Side-chain substitutions in a minibinder for a Nonomuraea DUF6968 protein

The target is a DUF6968 domain-containing protein from Nonomuraea, and the sequence used here may be a single domain of it. The site spans a helical surface and the neighboring strands and loops, mixing hydrophobic, polar and charged side chains.

Target sequence: MYEIAQRVLTLLTEPQREVTVTVGLPYEEPTGEWSCPYRIDGLAGWEHERKVSGVDSIQALEIVLTVVRSALEGSPEARDGLLVWEEFT

The starting design is a 69-residue helical minibinder: SRRERRRAYLMRALRKLLEDNDFKLEEAEINDVFERGIAEAEKRGDMARAINYLVPAYFEVAREKEAAQ

Modelled complex:
Amino acid sequence: MYEIAQRVLTLLTEPQREVTVTVGLPYEEPTGEWSCPYRIDGLAGWEHERKVSGVDSIQALEIVLTVVRSALEGSPEARDGLLVWEEFT
Amino acid sequence: SRRERRRAYLMRALRKLLEDNDFKLEEAEINDVFERGIAEAEKRGDMARAINYLVPAYFEVAREKEAAQ
């Protein structure tokens, strides 16, 4: 994928590790649908390129961010309070 | 009808989401995800983004399936 966005989270295990969300540039498929590739390195079962599809590139981006949020929030690591990211103020 | 066409479109979108991400569900579970997501979108008055509600609904059903094993 051509990477366009990334978020790095800290997994508070011993030793600490990183979880990296990567989102790629949406692309148009031959069907006219738009796909958005993504992956989440550091979460078991998510460490390979996957994709979501929408009617246009904006919808594909909306869906991918929802999938990423749901996967992180639903992970055992997040439920144990071990998955955090830096905040800015 | 428009309602029937919207539901058919959303079911096709759900099945593509499941396939593209290797999310394995039985037919009854797929229908459960669909109805949960649609109900949440209707409750919030946000049918324009109904696909986005199918996503958390999938994760709910998947977690329940895992816990039942």

All structures and outcomes described here are computed, and none has been measured in an experiment.

The binder's first helix lies against the target's strands, and Phe23, in the loop that follows, meets target Trp46. Its third helix covers the target's helical residues Ile63, Thr66, Val67, Ser70 and Ala71. Each trial makes substitutions in the working design, the best binder so far, and is judged against it.

Trial 1 changes leucine 17 to phenylalanine, and the design ranks far lower. In the first helix, Leu17 only grazes target Val52 and Val67. The ring rests against both, and binder Pro56 gains contact with target Thr66, so the contacts do not explain the loss. Perhaps the rigid ring is awkward to accommodate. Leucine stays.

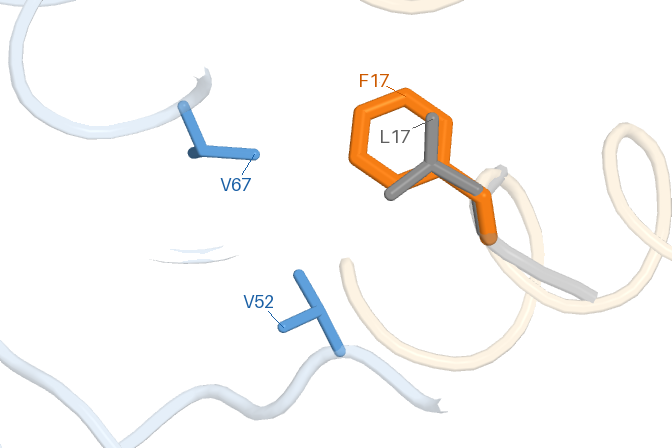
Leucine 17 (gray) to phenylalanine (orange), with target Val52 and Val67 in blue. Dashes in these pictures mark polar contacts in a single prediction; the description keeps to bonds found in a majority of the models.

Trial 2 combines tyrosine 9 to arginine with valine 55 to methionine, which is computed to be unfavorable. In the first helix, Arg9 loses the tyrosine's contact with target Val55. In the third, Met55 keeps target Val67 but loses Thr66. Binder Asn21 also stops packing against target Arg50. The lost packing probably outweighs a new salt bridge from binder Glu66 to target Arg79 and a contact from binder Ile51 to target Gln59. Neither substitution is kept.

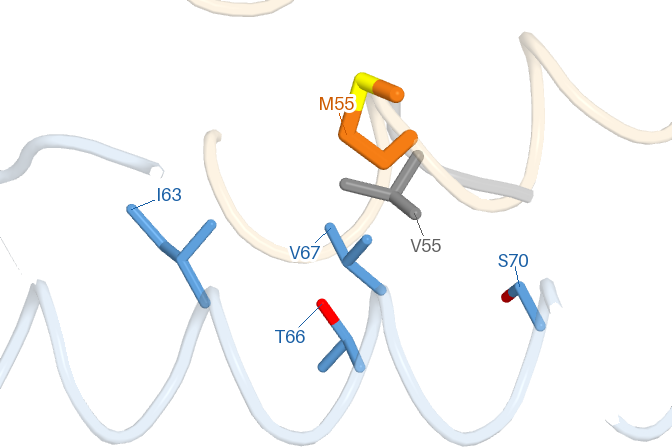
Valine 55 to methionine, with target Ile63, Thr66, Val67 and Ser70.

Trial 3, asparagine 21 to glutamate, is predicted to be severely damaging. From the first helix, Asn21 hydrogen bonds to target Tyr38 and the backbone of target Lys51, and shares a backbone hydrogen bond with target Arg50. With glutamate, the binder cannot be placed reliably. An amide both donates and accepts hydrogen bonds, whereas the longer, charged glutamate side chain only accepts, which may break this network.

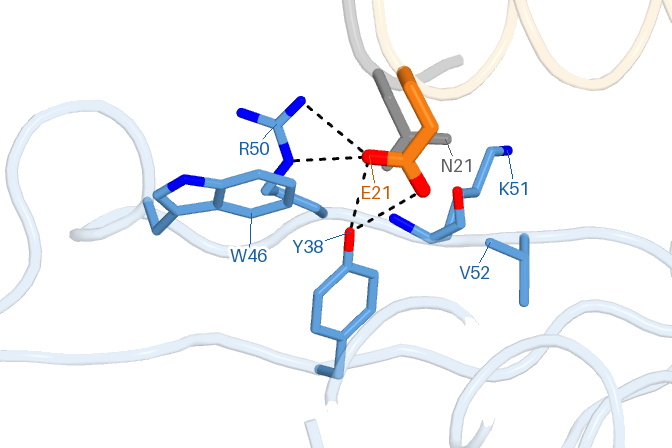
Asparagine 21 to glutamate, among target Tyr38, Trp46, Arg50, Lys51 and Val52.

In trial 4, asparagine 52 to tryptophan and phenylalanine 59 to leucine make the modelled interaction much weaker. Both lie in the third helix, where Asn52 hydrogen bonds to target Thr66 and Phe59 lies against target Trp46, Ser70 and Ala71. The variant's position on the target is uncertain. Added bulk at 52, the missing ring at 59, or both could be responsible.

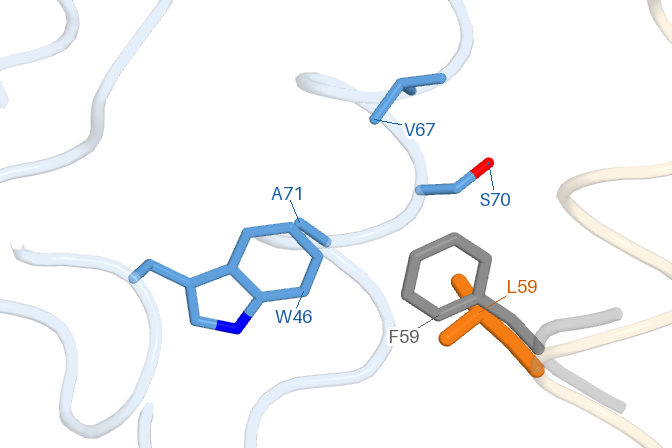
Phenylalanine 59 to leucine, with target Trp46, Val67, Ser70 and Ala71.

Trial 5 changes asparagine 21 to leucine and ranks far lower. No dependable complex emerges. Leucine is close to asparagine in size and carries no charge, so the likely problem is that its side chain cannot hydrogen bond to target Tyr38 or the strand backbone.

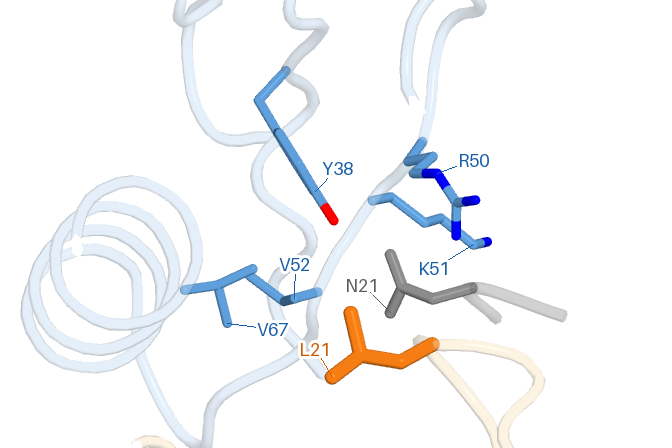
Asparagine 21 to leucine, near target Tyr38, Arg50, Lys51, Val52 and Val67.

Trial 6 pairs lysine 16 to isoleucine with asparagine 21 to valine, and is computed to be strongly unfavorable. Lys16, in the first helix, contacts target Glu33 and Ser53 but sits near the like charge of target Lys51. Isoleucine would remove that repulsion, yet the variant has no trustworthy placement. Losing the Asn21 amide could be enough to explain this, leaving the effect at 16 unknown.

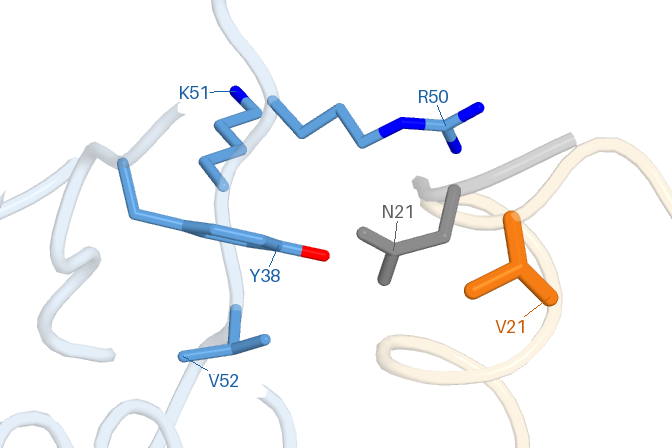
Asparagine 21 to valine, with target Tyr38, Arg50, Lys51 and Val52.

Trial 7, phenylalanine 59 to tyrosine, is expected to hurt badly. Only a hydroxyl is added to the ring that meets target Trp46, Ser70 and Ala71, but the binder's orientation becomes uncertain. This spot may lack either room or a hydrogen-bonding partner for a buried hydroxyl. The starting sequence is still the working design.

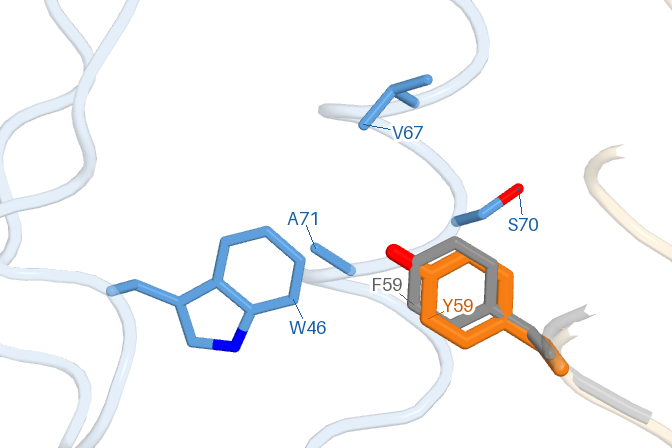
Phenylalanine 59 to tyrosine, beside target Trp46, Val67, Ser70 and Ala71.

Trial 8 changes isoleucine 38 to valine and isoleucine 51 to methionine, and the modelled interaction gets stronger. Position 38, in the second helix, makes no lasting target contact either way. Met51, in the third, meets target Ile63 as isoleucine does, while binder Pro56 gains contact with target Thr66. Flexible methionine may let the helix settle better, though the two effects cannot be separated. Both substitutions enter the working design.

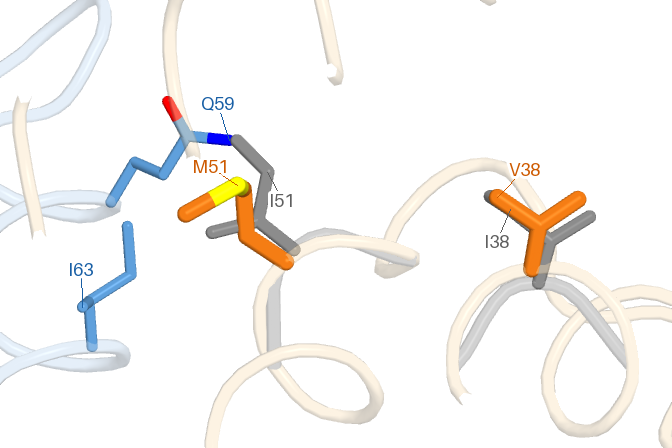
Isoleucine 51 to methionine and isoleucine 38 to valine, with target Gln59 and Ile63.

In trial 9, leucine 17 to glutamate and arginine 63 to aspartate are predicted to be highly damaging. In the working design, Leu17 now rests on target Val52, and Arg63, in the third helix, lies against the similarly charged target Arg79. The variant gives no reliable arrangement. Aspartate should complement that arginine, so burying glutamate beside valine is the likelier cause, though it is not tested alone.

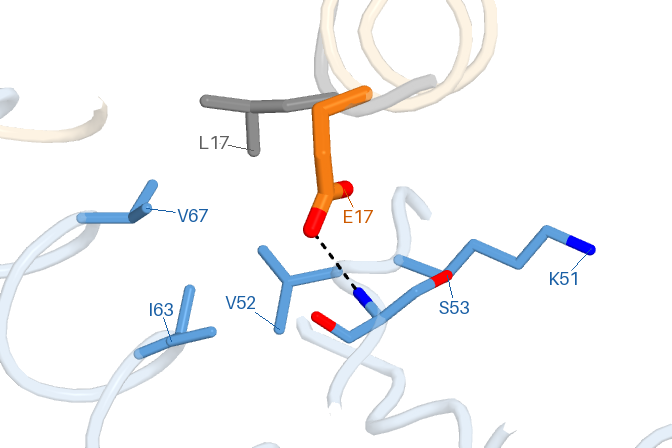
Leucine 17 to glutamate, with target Lys51, Val52, Ser53, Ile63 and Val67.

Trial 10, arginine 63 to glutamine, is predicted to be tolerated, with little change. Gln63 only brushes target Gly74 and Arg79. Relief from charge repulsion may be offset by lost packing, or the position may simply contribute little. Arginine stays.

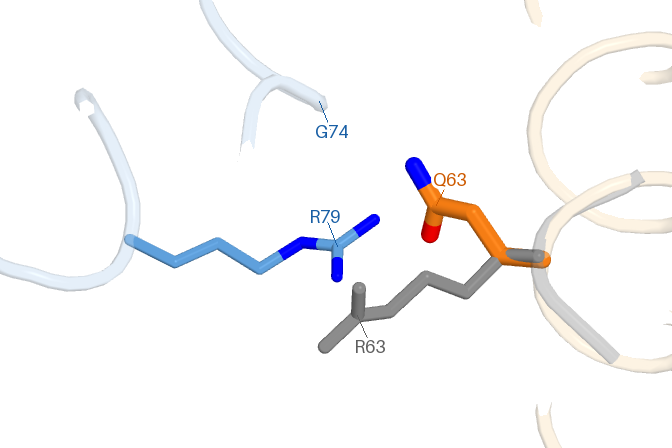
Arginine 63 to glutamine, near target Gly74 and Arg79.

Trial 11 changes phenylalanine 23 to tyrosine and valine 55 to asparagine, a pair that ranks far lower. Phe23 normally meets target Trp46, and binder Val55 covers target Thr66 and Val67; the new contacts are too uncertain to read. Both substitutions put polar groups against largely nonpolar surface, where shedding water is probably costly.

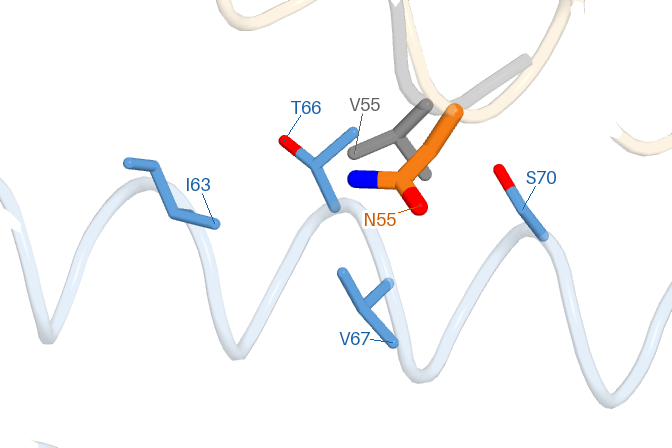
Valine 55 to asparagine, with target Ile63, Thr66, Val67 and Ser70.

Trial 12, asparagine 52 to leucine, is predicted to be advantageous. The hydrogen bond to target Thr66 disappears, as does binder Pro56's contact with that residue. Instead, Leu52 packs against target Glu62 and Ile63. Covering the isoleucine and the nonpolar stem of the glutamate seems worth more than the hydrogen bond. Leu52 is carried forward.

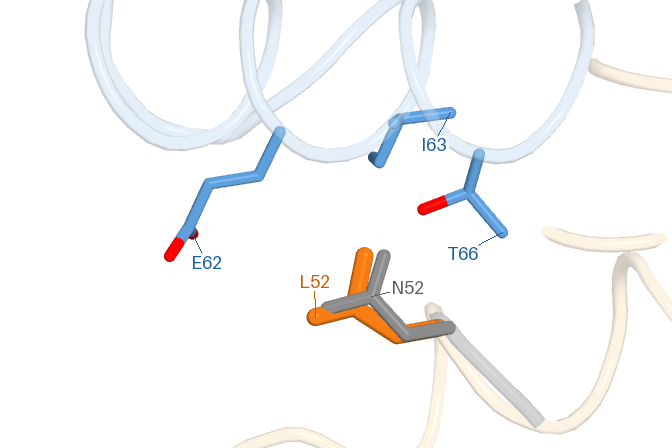
Asparagine 52 to leucine, with target Glu62, Ile63 and Thr66.

With phenylalanine 23 to methionine and arginine 63 to tyrosine in trial 13, the modelled interaction gets weaker. Met23 scarcely reaches target Trp46. Tyr63 leaves target Arg79, rests on target Gly74 and hydrogen bonds to the target backbone at Gly74 and Ser75. These gains apparently fail to repay the lost aromatic packing, and the pair is dropped.

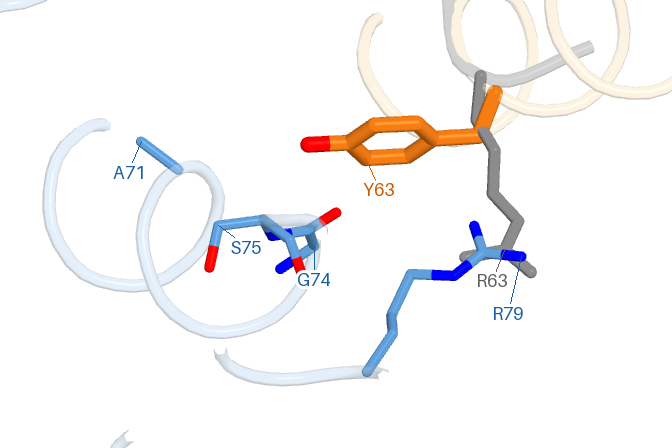
Arginine 63 to tyrosine, with target Ala71, Gly74, Ser75 and Arg79.

Trial 14 joins phenylalanine 23 to glutamine with arginine 63 to glutamate, and is expected to hurt greatly. Glu63 turns the repulsion with target Arg79 into a salt bridge, but Gln23 loses target Trp46 and only skims target Arg50. Together with the previous trial, this suggests that the ring at 23 matters more than polar contacts at 63.

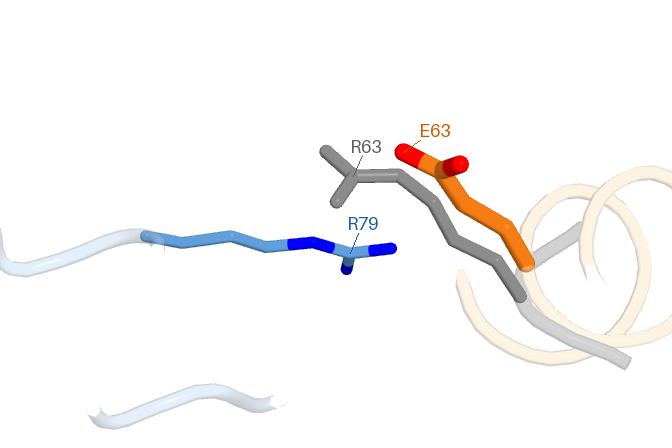
Arginine 63 to glutamate, beside target Arg79.

Trial 15, alanine 28 to glutamate with arginine 36 to lysine, ranks about the same. Neither second-helix position makes a persistent target contact before or after, which fits the result. The working design is unchanged.

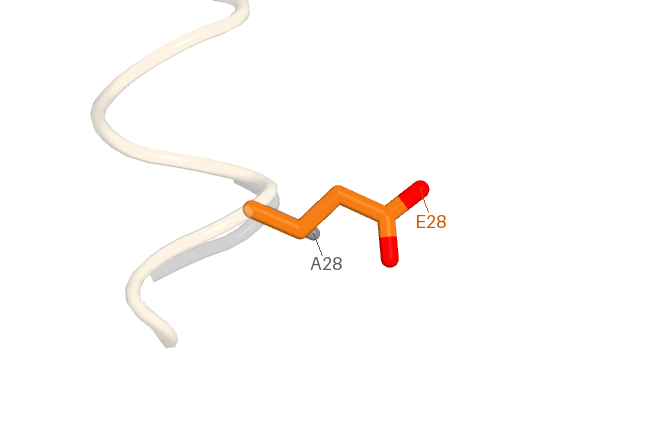
Alanine 28 to glutamate, with no target residue near enough to draw.

Trial 16 changes arginine 49 to histidine and leucine 54 to isoleucine, and is computed to be favorable. Neither original residue holds a target contact. His49, in a loop, lightly touches target Glu62, while Ile54, in the third helix, stays off the target. Binder Pro56 regains target Thr66. These small differences leave the gain largely unexplained, although the helix may seat better. Both substitutions are kept.

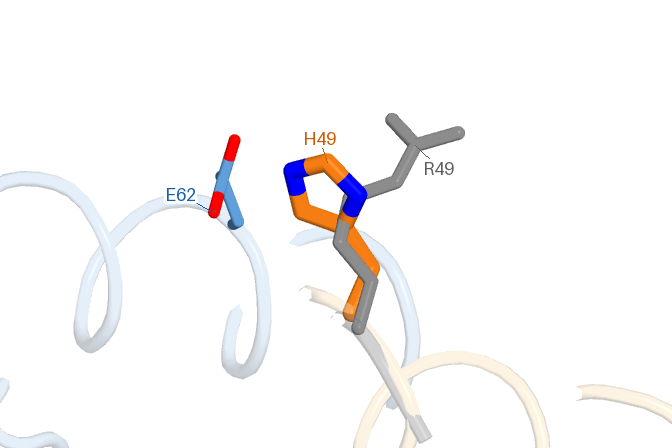
Arginine 49 to histidine, with target Glu62.

The best design overall ranks far higher than the start and has a confidently predicted interface. It carries Val38, His49, Met51, Leu52 and Ile54.

Final sequence: SRRERRRAYLMRALRKLLEDNDFKLEEAEINDVFERGVAEAEKRGDMAHAMLYIVPAYFEVAREKEAAQ

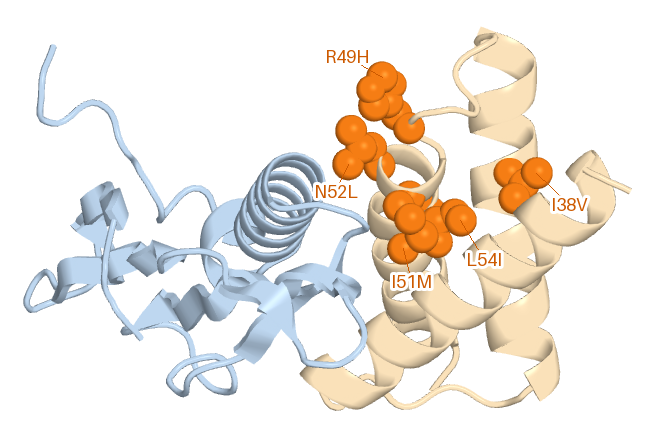
The final complex, with the target pale blue, the binder pale orange and side chains that differ from the start as orange spheres.

Against this target, the predictions favor a precise polar anchor alongside well-fitted hydrophobic packing. The anchor is binder Asn21, bonded to target Tyr38 and the strand backbone; avoid acidic or aliphatic replacements. Keep phenylalanine at binder positions 23 and 59 around target Trp46, with no hydroxyl at 59, and leucine rather than phenylalanine at 17. Near target Ile63, leucine is preferred to asparagine at binder position 52. Binder Tyr9, Met51 and Val55 extend the packing, though their support, like that for Phe23, comes from paired substitutions. Avoid adding charge or polar groups to these hydrophobic contacts. Binder position 63 accepts arginine or glutamine, and new polar bonds there do not appear worth giving up the packing on target Trp46.